# Designing a minibinder for a plasmid stabilization system protein

Our target was a plasmid stabilization system protein from Verrucomicrobiota.

Target sequence: MKRPAIFHPEAEEEFLAAVAYYAERSPSAAERFDAEIRRLVAQIETMPRRHGPWRHGTRRARARRFPFIVIFVERPTALRIMAVAHIKQHPDYWQERLA

Starting binder: MELEKIAKKIAKRYKVEEIVEVFKEIVDELKKELKELRKEGSEDAEELIEIIRKLYKFARLVLLFNLRLKKEEEQ

Backbone model:
């Protein structure tokens, strides 16, 4: 059975913030960014283990043409999206979301 | 989806920047309440987490529909 991807609220906030950032600069970039994150989330739902390991037992999915990664962890009933992280962020800034 | 249908209506009727700003203010207040609920061990914390998540998602949808509407008007 396919497990749903479920965003941590702070990951949803990060997704919104990034879309808003691109929207101020280029509406088409905002649309492409949104589409790319949604593409990665769909990949995570169908093939989570194709994405490489990351820190603290998570995996990362790298966005094409955007400096972002989607950090997620596999759980028995869901794929938890822990962060929509800019690559310049501290690699562990999201760690407490795992608790 | 019902949420997407509602977001589309709001994006047509209201100025998106105003709506997004109000959502940010609401969520900031809800985060303060969440912090207190967690300190108290209240069961309401989980429900509030879900509300905050849905508000962020809804704000993103409204923004995206507004961008699509502006694009259509220019064509």

Every structure and outcome here came from computation, and none was measured experimentally.

## 1. Val27Ala

We began in the binder's second helix, where Val27 had no lasting contact with the target. Upon swapping it for alanine, the complex was predicted to form more readily, and this variant became our baseline. Alanine made no lasting contact either, so the interface did not explain the gain.

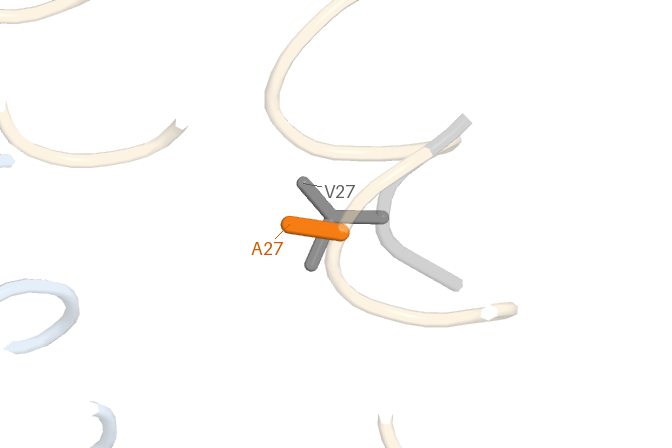
Val27Ala, with no target residue near enough to draw; close-ups show old side chains in gray, new ones in orange and target residues in blue. Here and below, any dashes link polar atoms that lie close in one sampled model; the text follows the consensus of the predictions, so the two can differ.

## 2. Leu63Val

Next came Leu63Val in the third helix, where leucine rested against target Val19, Ala20 and Ala23. The swap was expected to raise affinity, and we kept it. Valine only grazed target Leu16 and Val19. Perhaps a shorter side chain let the helices settle together more comfortably.

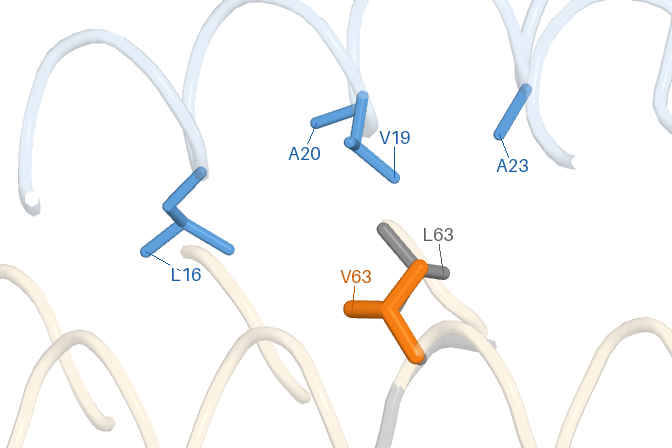
Leu63Val with target Leu16, Val19, Ala20 and Ala23.

## 3. Arg60Tyr

Now consider Arg60, in the same helix. It lay across target Phe15, Leu16 and Val19 and formed salt bridges with Glu12 and Asp34, despite the target's positive Arg38 nearby. Arg60Tyr likely made a far looser binder than the baseline. No reliable binding arrangement emerged, but a rigid, uncharged ring presumably could not replace arginine's flexible stem and positive tip.

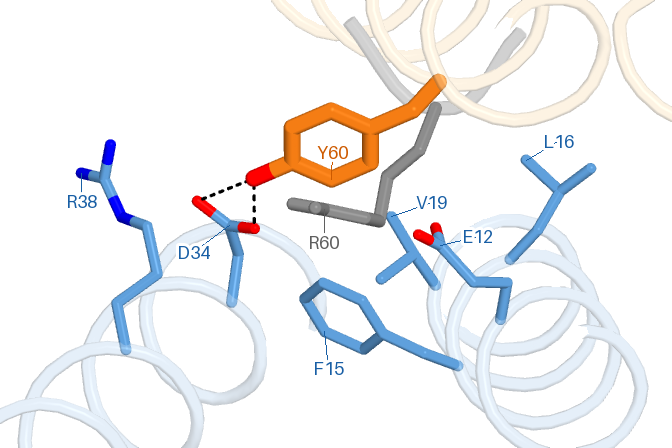
Arg60Tyr with target Glu12, Phe15, Leu16, Val19, Asp34 and Arg38.

## 4. Tyr56Glu

One turn away, Tyr56 covered target Pro9, Glu12 and Glu13, hydrogen-bonding to Glu13. Tyr56Glu was predicted to be strongly unfavorable. The glutamate still touched Glu12 and Glu13, but put negative charge beside Glu13, so repulsion was the likely cost.

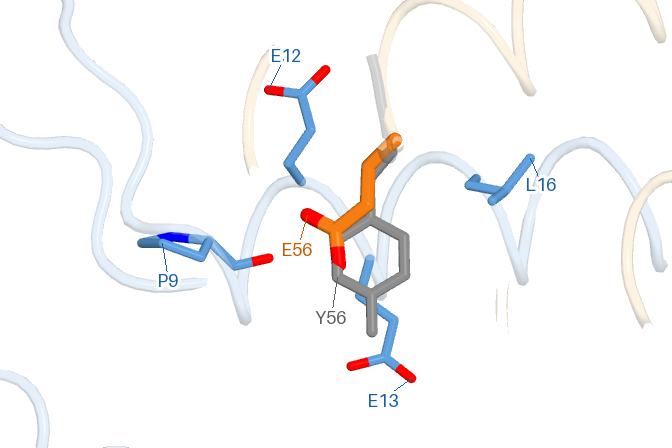
Tyr56Glu with target Pro9, Glu12, Glu13 and Leu16.

## 5. Val16Ser, Val20Glu, Lys24Arg and Arg60Lys

In the second helix, binder Val16, Val20 and Lys24 brushed target Ala23, Ala20 and Glu13, respectively, while Arg60 bridged to Glu12 and Asp34. Once Val16Ser, Val20Glu, Lys24Arg and Arg60Lys were introduced, the binder became much weaker in the prediction.

Binder Arg24 gained a salt bridge to target Glu13, but binder Glu20 sat against the target's hydrophobic Leu16. Lys60 kept the bridge to Asp34 and lost Glu12, which binder Arg53 picked up. Misplaced charge may have hurt, though we could not separate the swaps.

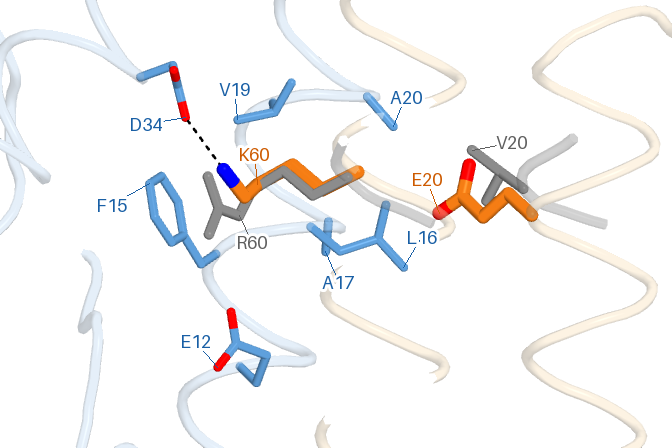
Arg60Lys and Val20Glu with target Glu12, Phe15, Leu16, Val19, Ala20 and Asp34.

## 6. Ala59Val and Leu64Lys

Back in the third helix, Ala59 touched target Leu16, and Leu64 touched Asp34. With Ala59Val and Leu64Lys in place, the modelled target was engaged far worse than by the baseline. Val59 still met Leu16, while Lys64 lay against target Arg38, and binder Arg53 left target Phe7 and Pro9. Extra bulk or neighboring positive charges could have shifted the helix.

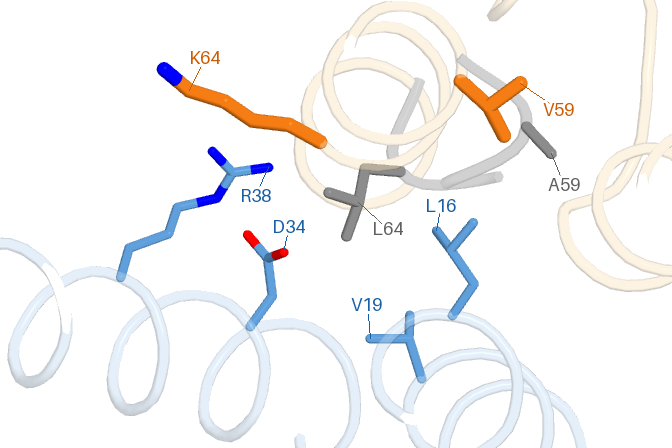
Leu64Lys and Ala59Val with target Leu16, Val19, Asp34 and Arg38.

## 7. Lys31Tyr, Arg53Tyr, Tyr56His and Leu64Tyr

Binder Lys31 paired with target Glu10 and Glu13, and Arg53 lay against Phe7, Pro9 and Glu12. Tyr56 hydrogen-bonded to Glu13, and Leu64 touched Asp34. Upon swapping in Lys31Tyr, Arg53Tyr, Tyr56His and Leu64Tyr, the complex was predicted to form much less readily.

His56 preserved the tyrosine's contacts, but Tyr31 lost the salt bridges, Tyr53 moved to target Ile6 and Pro9, and Tyr64 met Arg38. Removing positive charge near an acidic patch plausibly contributed.

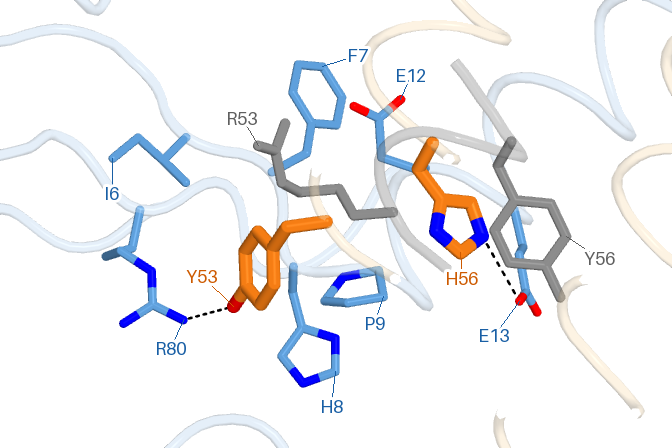
Tyr56His and Arg53Tyr with target Ile6, Phe7, Pro9, Glu12 and Glu13.

## 8. Lys31Gln and Arg60Glu

Both original residues formed salt bridges: Lys31 with target Glu10 and Glu13, Arg60 with Glu12 and Asp34. Together, Lys31Gln and Arg60Glu were expected to lower affinity sharply. Gln31 merely skimmed target Pro9. Glu60 found a salt bridge with target Arg38, but also approached the negative Glu12. The new pairing apparently could not repay the losses.

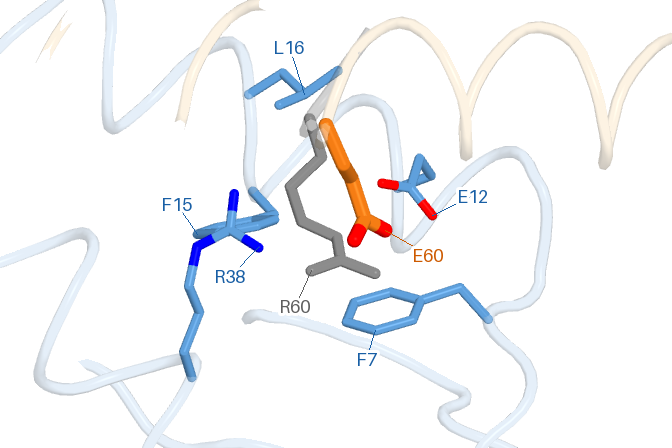
Arg60Glu, with the old binder laid onto the new pose, near target Glu12, Phe15, Leu16 and Arg38.

## 9. Arg60Val

This variant changed only Arg60, with its salt bridges and hydrophobic contacts. Arg60Val likely made a much looser binder. Valine kept target Phe15 and Leu16 but reached neither Val19 nor the acidic partners, suggesting that a short hydrophobic group was not enough.

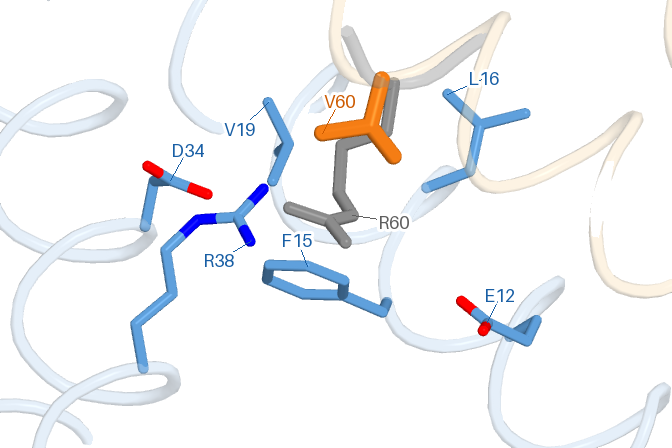
Arg60Val with target Glu12, Phe15, Leu16, Val19, Asp34 and Arg38.

## 10. Arg53Lys and Leu67Ile

Toward opposite ends of the interface, Arg53 touched target Phe7, Pro9 and Glu12, and Leu67 touched Ala23 and Pro27. Arg53Lys with Leu67Ile was predicted to be favorable, giving us a new baseline. Lys53 stayed against Phe7 and Pro9 and hydrogen-bonded to the Phe7 backbone, while Ile67 added contact with target Glu31. Either could have improved the fit.

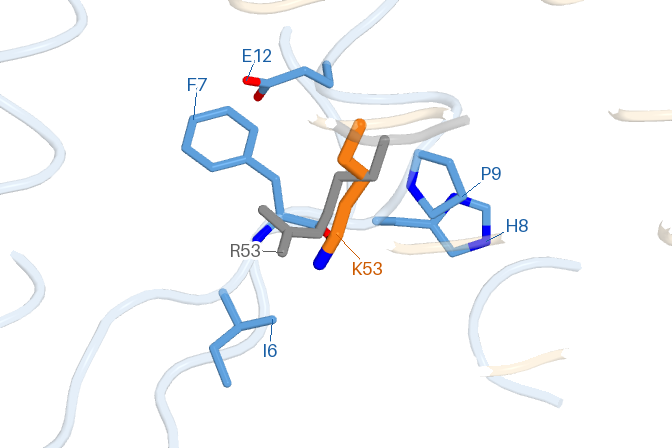
Arg53Lys with target Ile6, Phe7, His8, Pro9 and Glu12.

## 11. Tyr56Leu

Tyr56 now lay against target Glu12 and Glu13, still hydrogen-bonding to Glu13. Once Tyr56Leu was introduced, predicted binding was about as tight as before, and we retained tyrosine. Leucine touched both glutamates without the hydrogen bond. Recalling Tyr56Glu, we could infer that covering this patch without negative charge mattered more than that bond.

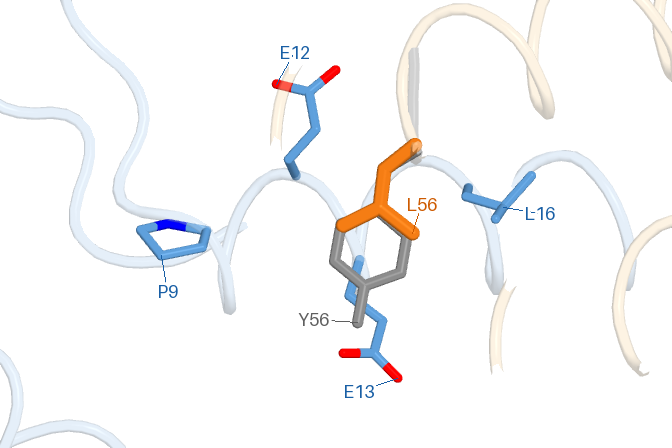
Tyr56Leu with target Pro9, Glu12, Glu13 and Leu16.

## 12. Val16Gln, Phe23Ala, Tyr56Leu and Val63Leu

Binder Val16 rested on target Ala20, Ala23 and Glu24, while binder Phe23 had no lasting contact. Tyr56 covered target Glu12 and Glu13, and Val63 grazed the stretch from Leu16 to Ala23. With Val16Gln, Phe23Ala, Tyr56Leu and Val63Leu in place, the target was predicted to be engaged worse than by the baseline.

Gln16 only brushed the valine's partners, and Leu63 pressed against target Val19 and Ala20. Since Tyr56Leu alone had been neutral, undoing Leu63Val was a reasonable suspect, though unproven.

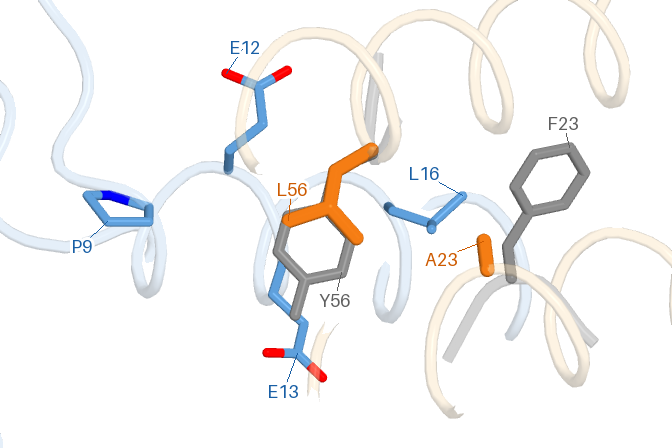
Tyr56Leu and Phe23Ala with target Pro9, Glu12, Glu13 and Leu16.

## 13. Met1Asn, Val20Ile, Phe23Ala and Arg38Lys

Of the binder's terminal Met1 and second-helix Val20, Phe23 and Arg38, only Val20 had even light steady contact, with target Ala20. Upon making Met1Asn, Val20Ile, Phe23Ala and Arg38Lys, the complex was predicted to form more readily, and we carried all four forward.

Ile20 still just brushed Ala20. Elsewhere, Val63 settled against target Val19, and binder Val16 lost its packing. These contacts offered no clear explanation.

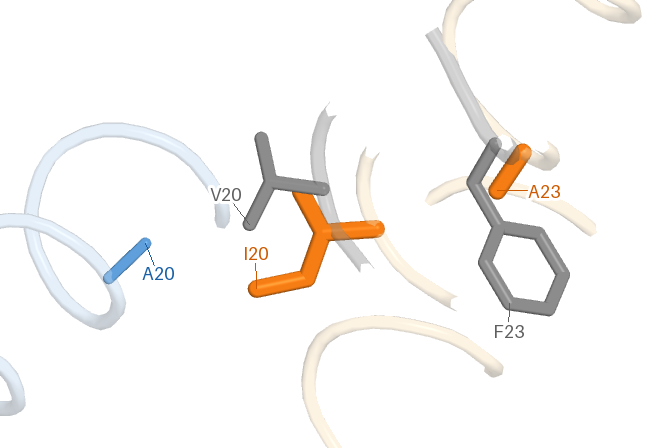
Val20Ile and Phe23Ala with target Ala20.

## 14. Lys57Glu

Lys57, in the third helix, only grazed target Glu12. Lys57Glu was expected to lower affinity greatly. It placed negative charge beside Glu12, probably trading attraction for repulsion. Notice that charge can act even where a side chain hardly touches.

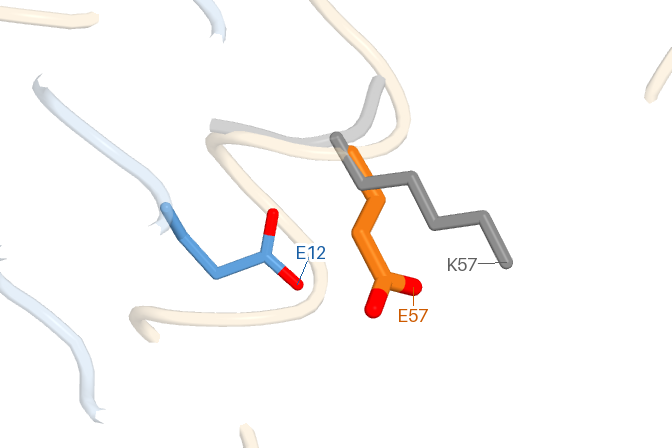
Lys57Glu with target Glu12.

## 15. Ile67Phe and Lys71Gln

Near the end of that helix, Ile67 lay against target Pro27 and Glu31, and Lys71 formed a salt bridge with that glutamate. Ile67Phe with Lys71Gln likely made a far looser binder. Phe67 spread over target Ala23, Glu24 and Pro27, while Gln71 lost the bridge. Far away, Lys53 released target Phe7, suggesting that the whole binder had shifted.

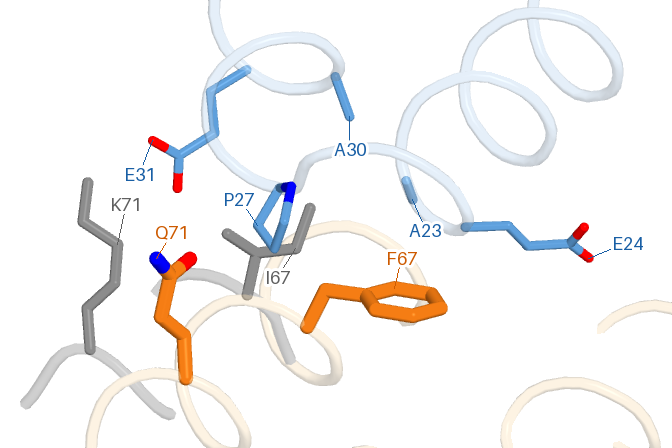
Ile67Phe and Lys71Gln with target Ala23, Glu24, Pro27, Ala30 and Glu31.

## 16. Lys54Glu and Val63Leu

Also in the third helix, Lys54 had no lasting target contact, and Val63 rested on target Val19. Lys54Glu with Val63Leu was predicted to be unfavorable. Glu54 stayed clear of the target, while Leu63 added Ala20 and Ala23. Again, broader contact there brought no evident benefit, although the charge reversal could also have contributed.

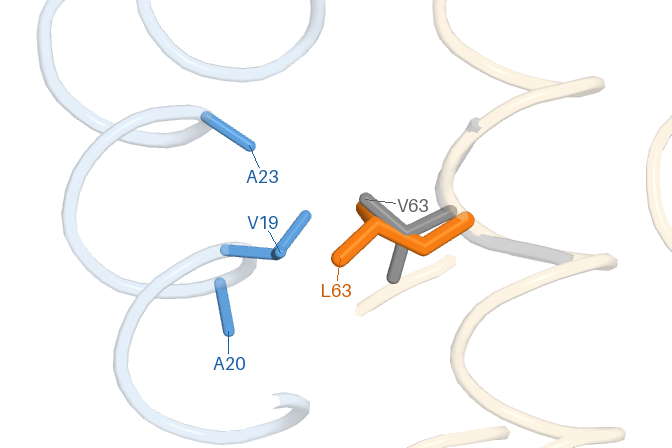
Val63Leu with target Val19, Ala20 and Ala23.

## 17. Phe58Leu

Phe58, another third-helix residue, made no persistent target contact. Once Phe58Leu was introduced, the modelled binder became neither appreciably tighter nor weaker, and the baseline stood. Leucine also stayed off the target, so another hydrophobic side chain apparently served equally well.

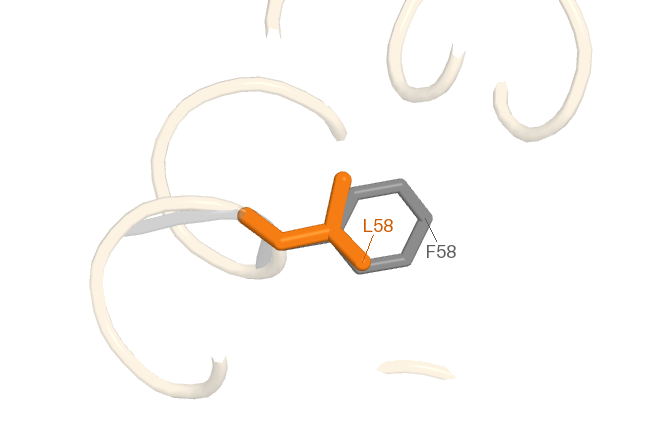
Phe58Leu, with no target residue near enough to draw.

## 18. Arg60Gln

Arg60 still crossed target Phe15, Leu16 and Val19 and paired with Glu12 and Asp34. With Arg60Gln in place, predicted engagement was far worse than for the baseline. Glutamine kept those hydrophobic contacts and hydrogen-bonded to Asp34 and the Leu16 backbone, but formed no salt bridges. Neutral hydrogen bonds seemingly could not substitute for arginine's charged tip.

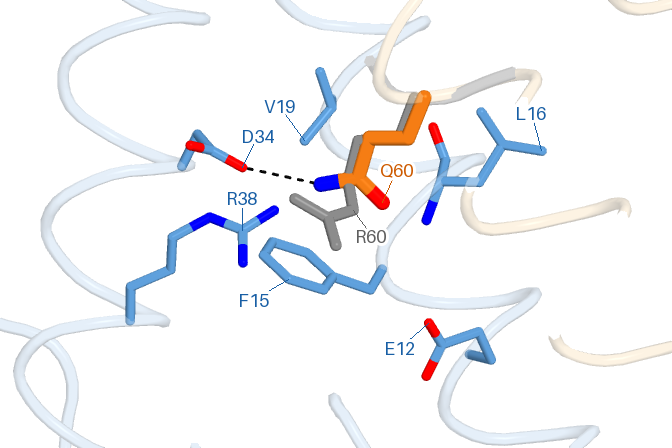
Arg60Gln with target Glu12, Phe15, Leu16, Val19, Asp34 and Arg38.

## What this target wants

The best design was variant 13, carrying Met1Asn, Val20Ile, Phe23Ala, Val27Ala, Arg38Lys, Arg53Lys, Leu63Val and Leu67Ile. It was predicted to bind far better than the starting design, with a confidently modelled interface.

Final binder: NELEKIAKKIAKRYKVEEIIEVAKEIADELKKELKELKKEGSEDAEELIEIIKKLYKFARLVVLFNIRLKKEEEQ

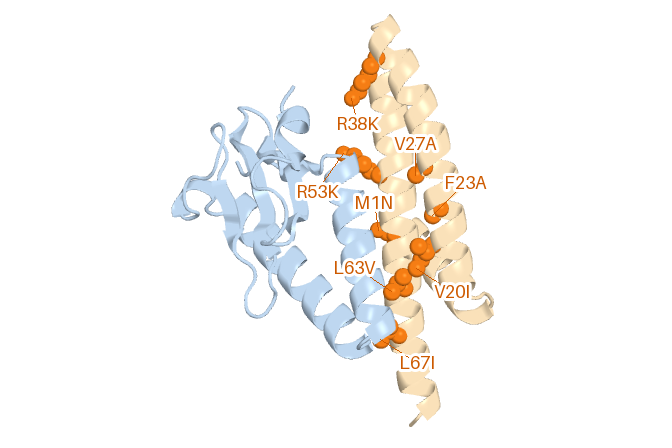
The final complex, with the target pale blue, the binder pale orange and side chains changed from the start as orange spheres.

So what did the predictions favor? The binder's third helix carried most of the interface, and above all they favored arginine at 60, spanning the target's hydrophobic Phe15, Leu16 and Val19 while pairing with Glu12 and Asp34. Around it, they favored modest hydrophobic side chains: valine at 63, tyrosine or leucine at 56 and, on evidence from combined swaps, alanine at 59, leucine at 64 and isoleucine at 67.

At the edges, they favored lysines: binder 57 near target Glu12 and, less certainly, 53 at the Phe7 backbone, 31 at Glu10 and Glu13, and 71 at Glu31. They argued against negative charge at 56 or 57, against replacing Arg60, and against assuming that more contact means a better fit.